The site considered here, on a hydroxymethylglutaryl-CoA reductase from Chloroflexota, poses a problem of mixed chemistry. Its strands, with the helical and loop segments beside them, set hydrophobic side chains close to charged and polar ones. A binder has to cover the former without stripping water from the latter and leaving them unpaired.

The target sequence was: MKIPGFILKRLYVKSSLRRVPGGFQFQLRNSLGSGYAKRVLPLKIDAFTVLPGKTSFEVDGKSTNFEDVDESTPFTLGMNKTTTIRCEYNDLSSGLHTIEMSFEVAGLGILSFNFSDFIE

The starting binder, a nanobody (VHH), was: EVQLVESGGGLVQPGGSLRLSCAASGSTLIIEYMAWYRQAPGKGRELVAGINDEDHTVYADSVKGRFTISRDNAKNTLYLQMNSLRPEDTAVYYCAFLIDDRARDRETLYWGQGTLVTVSS

Structure prediction before any mutation:
Amino acid sequence: MKIPGFILKRLYVKSSLRRVPGGFQFQLRNSLGSGYAKRVLPLKIDAFTVLPGKTSFEVDGKSTNFEDVDESTPFTLGMNKTTTIRCEYNDLSSGLHTIEMSFEVAGLGILSFNFSDFIE
Amino acid sequence: EVQLVESGGGLVQPGGSLRLSCAASGSTLIIEYMAWYRQAPGKGRELVAGINDEDHTVYADSVKGRFTISRDNAKNTLYLQMNSLRPEDTAVYYCAFLIDDRARDRETLYWGQGTLVTVSS
């Protein structure tokens, strides 16, 4: 692994995990460096895998499903841009939850991190 | 190995107050999140209150306005001030610390042994 997970988890905007109609959302903000991912792996929530068609990201008003990410439609975290991850998953109890993100970055392979936060 | 020790539980009349404490053993801990959970006989463990390392707090609806969570970073200690106690607050209270182990690149959730709170006339 070339970038430690505890460094990558700084992408997560603390306290941004919250319920929304149809599921939940959280936010990422890139202060680490430029890059793009040609594939985003399914989210895991407390070790359960969420279907890629049920998860999307939004930046600058544009929304893209995880399953649609490829080399022509990459997942890109612009410097200091906020990206909202929305997940159609309603079975999330109040309390602490752990979310794992994994993505494939050209030149670096698969990078993974997890974070834990509270949802009301 | 991190160990959490709760204290401050006991028997109190309805309307009374208790203050719970939870101290973590060990030096130089990176504590991401601290919380109180409780478990009444025959029921599941439920969140009572939580606080993160930026002092953002959350509370269960059933305790809002009556309970206050706080922490002392220098002592790695978590507190719960419980006011206006009701019989339904009777439970074993557990503290939980989420601790970042950067050497192993993982977070581990540690639980205390529990302290009993009984609210009865």

Residues are numbered sequentially along each chain, not by an antibody scheme. Every structure and every effect on binding described here was computed, and none was measured in an experiment. Each variant was made from the best design so far and compared with it.

The starting design had no reliable modelled pose, so its contacts were unknown. The first swap, E107->V, exchanged an acid in the binder's CDR3 for a small branched hydrocarbon. The variant ranked lower and was dropped. It too lacked a dependable pose, leaving no contacts to explain the result.

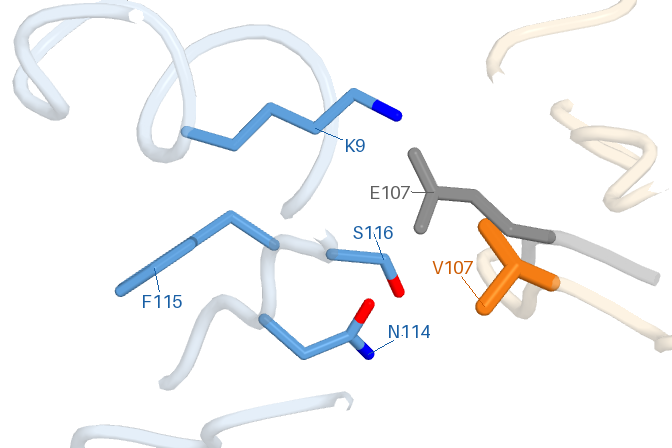
Close-up of binder E107->V with target K9, N114, F115 and S116, showing the old side chain in gray, the new one in orange and target residues in blue. Throughout, dashed lines are the polar contacts of just the one model drawn; the text goes by what most predictions agree on, which may be fewer bonds.

Also in CDR3, L109->F put an aromatic ring in place of a leucine with no known partners. This ranked below the starting design, which was retained. The placement of the nanobody remained uncertain, and no structural cause could be assigned.

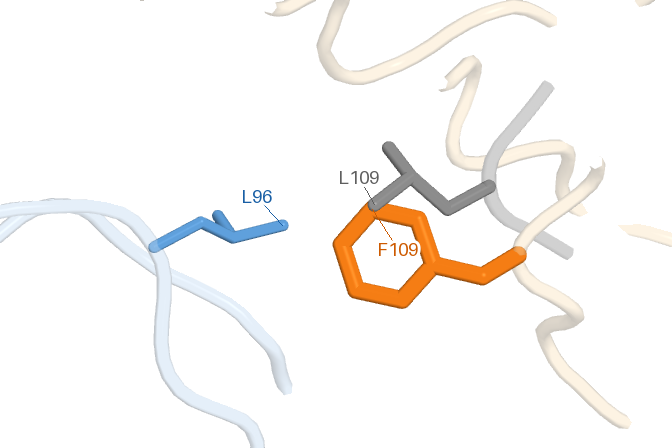
Close-up of binder L109->F with target L96.

In CDR1, Y33->I replaced a tyrosine whose contacts were likewise undefined. The variant ranked far higher and became the best design so far. A credible pose now appeared, with binder I33 resting against target L96 and F118. These strand residues form a hydrophobic patch, and a side chain more compact than tyrosine probably let the nanobody settle onto it.

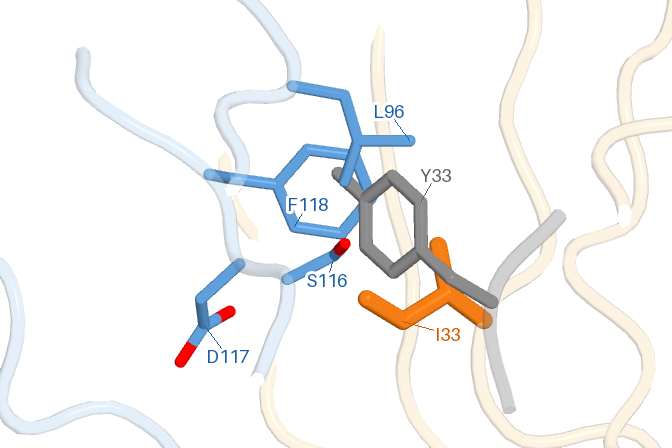
Close-up of binder Y33->I with target L96, S116, D117 and F118.

With I33 in place, D100->F altered a CDR3 aspartate that formed a salt bridge with target K9, a helical residue. The ranking fell, and the aspartate stayed. The phenylalanine lay against target F6, but in this background the aromatic contact apparently did not repay the lost charge pair.

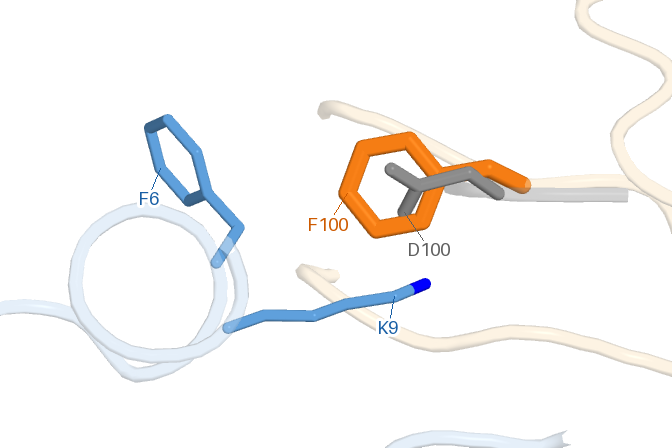
Close-up of binder D100->F with target F6 and K9.

The next variant combined I33->H, H56->R, L98->A and E107->V. Binder I33 had covered target L96 and F118, and H56 in CDR2 had leaned on target S15. In CDR3, L98 had grazed target S116, while E107 had lain against target K9 and formed a salt bridge with it. Together the swaps ranked higher, and all four were carried forward.

Binder H33 kept the contacts with target L96 and F118 and extended to S116 and D117, hydrogen bonding to each. R56 only brushed target S15, A98 lightly touched target L96 and S116, and V107 made a backbone hydrogen bond to target N114. Elsewhere, binder E54 traded packing against target K14 for a salt bridge with it, L47 left target F118, and N52 lost its hydrogen bond to target S15. Histidine, a flat ring with polar nitrogens, plausibly suited the border between hydrophobic and polar surface, but the gain could not be credited to any single swap.

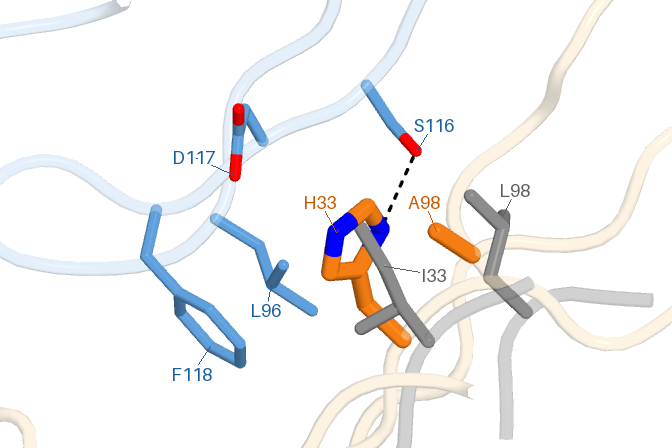
Close-up of binder I33->H and L98->A with target L96, S116, D117 and F118.

I51->L in CDR2 was then tried with A96->W, R106->S and L109->S in CDR3. Binder I51, A96 and R106 had made only glancing contact with target F118, L96 and N114, respectively, whereas L109 had sat against target L96 and T98. The variant ranked far lower and was discarded. No reliable pose survived. The bulky tryptophan may have crowded the interface, or serine may have left the hydrophobic patch uncovered, but these effects could not be separated.

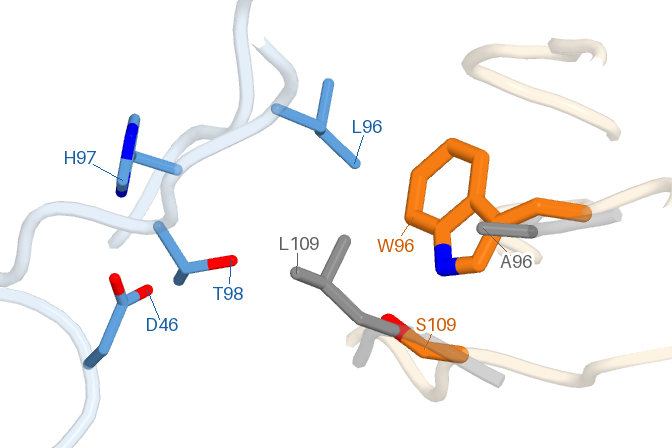
Close-up of binder L109->S and A96->W with target D46, L96, H97 and T98.

Another variant joined G50->E, D53->E and V58->I in CDR2 with D105->I in CDR3. Binder G50 had skimmed target F118, D53 had paired with target K14, and V58 had rested on target F118 and E120. D105 had lain against target G5 and hydrogen bonded to the backbone of G5 and F6. This set also fell far below the best design so far, and the model could no longer place it with confidence. Isoleucine cannot reproduce an aspartate's side-chain hydrogen bonds, which offered one possible cause among several.

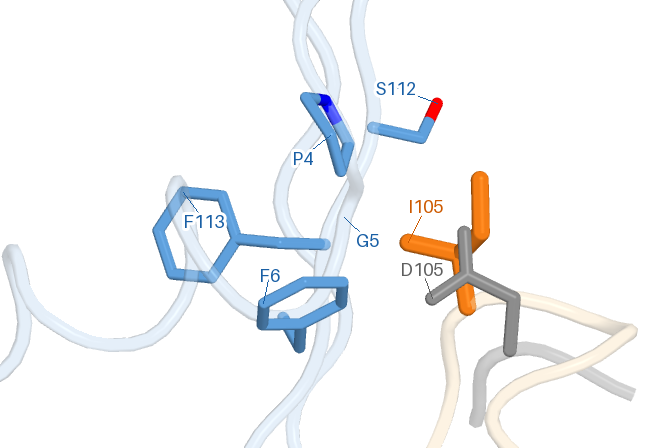
Close-up of binder D105->I with target P4, G5, F6, S112 and F113.

A35->G removed just a methyl group from CDR1, at a position that had contacted target L96 and F118. The ranking dropped sharply, so alanine was kept. Glycine retained only a faint contact with F118. The methyl probably filled a small space against the hydrophobic patch, and glycine's extra backbone freedom may have added to the cost.

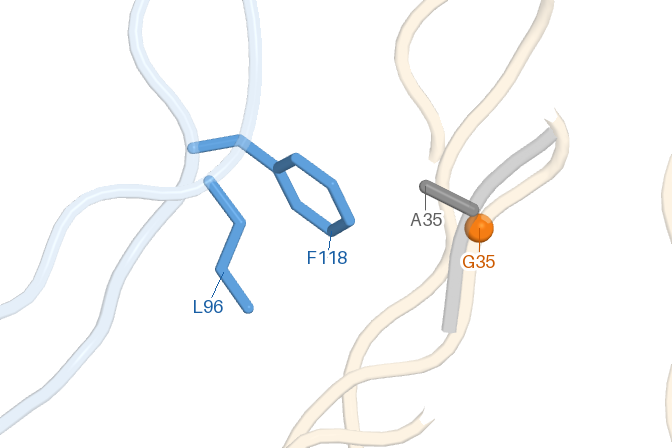
Close-up of binder A35->G with target L96 and F118.

E32->K reversed the charge of a CDR1 residue that formed a salt bridge with target K9 and a hydrogen bond with target S116. The result was a far lower rank, and the swap was rejected. The pose became unreliable, most likely because an attraction to K9 had been replaced by repulsion between lysines.

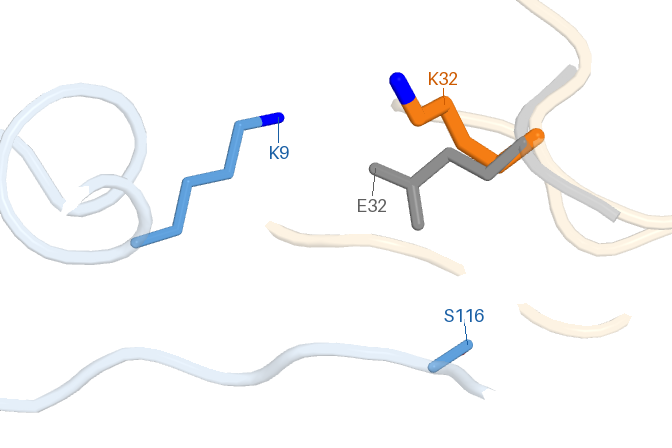
Close-up of binder E32->K with target K9 and S116.

V107->L lengthened the CDR3 residue whose backbone hydrogen bonded to target N114. The variant ranked lower, and valine remained. Leucine lost that bond and merely grazed target S116. Binder H33 also lost its hydrogen bond to target D117, and binder D100 its salt bridge with K9. The longer side chain seemed to have shifted the fit enough to disturb polar contacts beyond its own position.

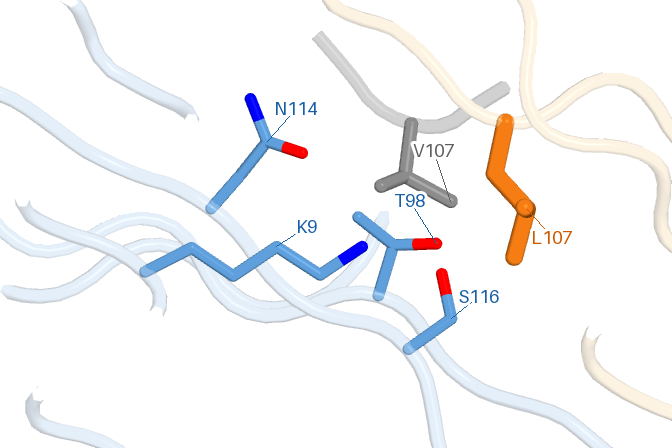
Close-up of binder V107->L with target K9, T98, N114 and S116.

Four CDR3 swaps were then made together: A98->P, D100->L, R102->S and L109->N. Binder A98 had been in light contact with target L96 and S116, D100 had paired with target K9, R102 had lain on target F6, and L109 had covered target L96 and T98. The combination ranked far lower and was set aside. With no trustworthy pose, the cause remained open. Proline may have distorted the base of the loop, and asparagine would be a poor partner for a hydrophobic patch.

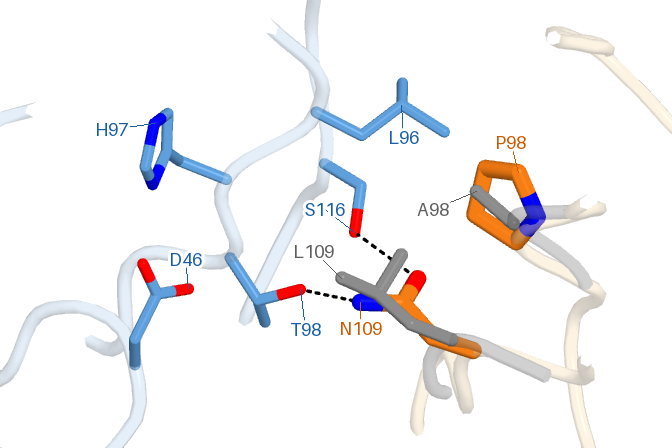
Close-up of binder L109->N and A98->P with target D46, L96, H97, T98 and S116.

V107->T kept valine's branched shape but exchanged a methyl for a hydroxyl, again at the residue bonded through its backbone to target N114. It ranked below the valine design and was not adopted. Threonine preserved the backbone bond and added a hydrogen bond to target K9, so the contacts alone did not explain the decline. The new bond may not have repaid the cost of taking a hydroxyl out of water. Taken with the leucine result, this suggested a preference for a side chain both compact and nonpolar.

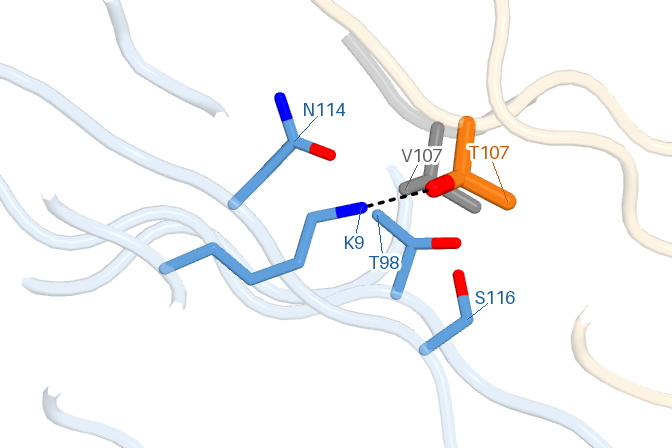
Close-up of binder V107->T with target K9, T98, N114 and S116.

Swaps in all three CDRs came together in E32->L, I51->S, A98->P and R102->Y. Binder E32 had engaged target K9 and S116, and R102 had rested on target F6. I51 had lain at the edge of target F118, and A98 at the edge of target L96 and S116. The rank fell a long way, leaving the best design so far unchanged. No dependable pose was found. Losing the acid at binder position 32 was a plausible cause, in keeping with the lysine variant, although proline at 98 had also featured in an earlier large decline.

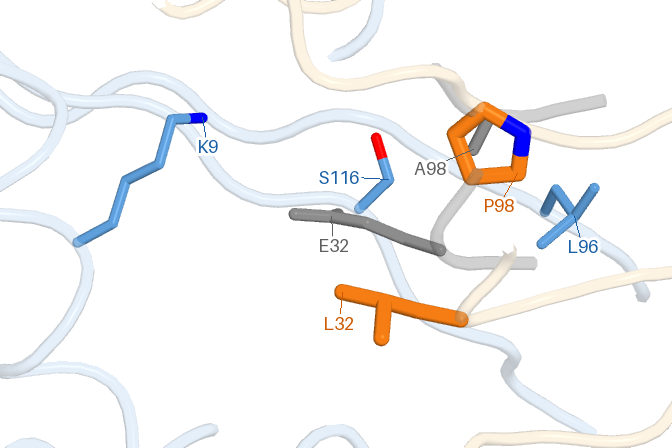
Close-up of binder A98->P and E32->L with target K9, L96 and S116.

D100->F was then repeated in the background containing H33, R56, A98 and V107, where the binder's aspartate still formed a salt bridge with target K9. This time the variant ranked higher, and it became the best design so far. F100 again lay against target F6, while binder R102 gave up its contact there and A98 settled more closely onto target L96. The same swap had thus produced opposite outcomes in two backgrounds. Perhaps the smaller residue at 98 let CDR3 accommodate the ring, but the intervening swaps had not been tested separately in the posed complex.

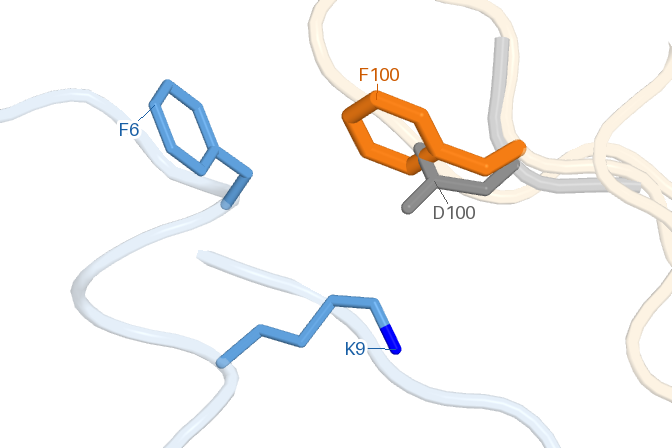
Close-up of binder D100->F with target F6 and K9.

With F100 carried forward, M34->Q made a CDR1 residue more polar at a position only marginally in contact with target F118. The rank was essentially unchanged, and methionine was retained. Glutamine made the same marginal contact, and binder F100 gained packing against target K9 without evident benefit. This side chain usually points into the nanobody's core, which could explain its small influence on the interface.

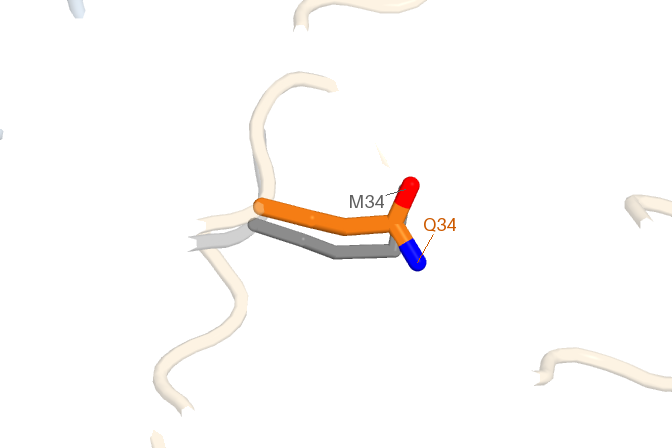
Close-up of binder M34->Q, with no target residue near enough to be drawn.

G50->E was next tried alone, at the CDR2 glycine that skimmed target F118. It ranked far lower and was rejected. The glutamate pressed against F118, as did binder L47, but H33 lost its packing on target D117 and F118, and A35 lost its packing on F118. The added side chain appeared to displace CDR1 while putting a charge against a hydrophobic ring. This swap might therefore have been enough to account for the decline of the earlier combination that contained it.

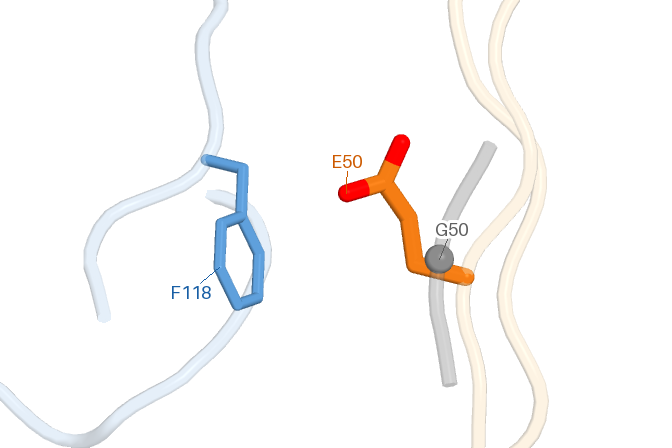
Close-up of binder G50->E with target F118.

T108->S trimmed a methyl from a CDR3 residue with no persistent target contact. The variant ranked about level with the best design so far, which kept its threonine. Serine likewise found no steady partner, consistent with a side chain lying outside the interface.

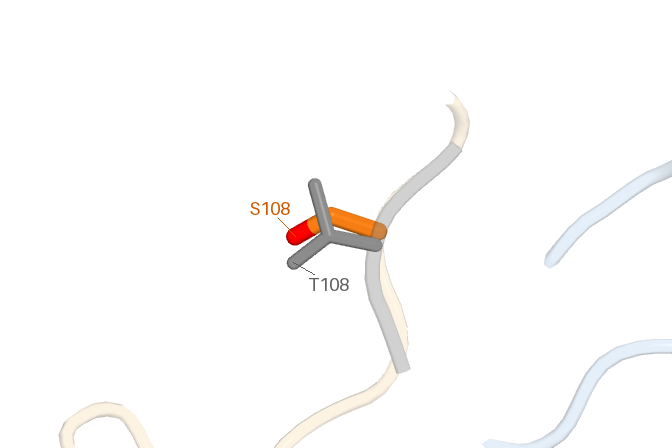
Close-up of binder T108->S, with no target residue near enough to be drawn.

The best design overall carried Y33->H, H56->R, L98->A, D100->F and E107->V. It ranked far higher than the start and had a confidently predicted interface.

Its sequence was: EVQLVESGGGLVQPGGSLRLSCAASGSTLIIEHMAWYRQAPGKGRELVAGINDEDRTVYADSVKGRFTISRDNAKNTLYLQMNSLRPEDTAVYYCAFAIFDRARDRVTLYWGQGTLVTVSS

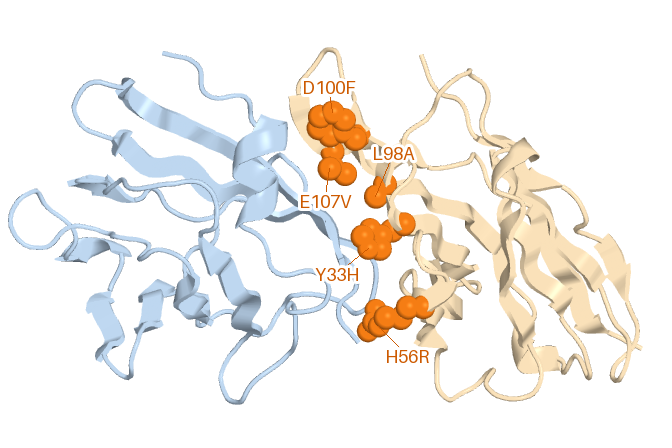
The whole final complex, with the target in pale blue, the binder in pale orange and the side chains that differ from the start as orange spheres.

The predictions favored a binder that covered target L96 and F118 closely with side chains of modest size. Binder H33 lay across these residues while hydrogen bonding to target S116 and D117. A35 and V58 met target F118, A98 and L109 met target L96, and glycine at 50 left room for the fit. From the framework, Y37 hydrogen bonded to the backbone of target L96, and L47 rested on target S94 and G95.

Around this core, the favored design placed acids opposite the target's lysines, with binder E32 facing K9 and D53 and E54 facing K14. Binder D105 hydrogen bonded to the backbone of target G5 and F6, and R106 paired with target E100. Of these charged positions, only 32 was tested alone. Compact, nonpolar valine was preferred at binder position 107, against target K9 and N114, and phenylalanine at binder position 100 helped against target F6 only once the surrounding residues had changed.

The predictions disfavored a positive charge at binder position 32, loss of the methyl at 35, glutamate at 50, and a longer or more polar residue at 107. Proline at 98 and polar replacements at 109 were also suspect, though they appeared only in combinations. Positions 34 and 108 tolerated the swaps tried there without improving the predicted binding.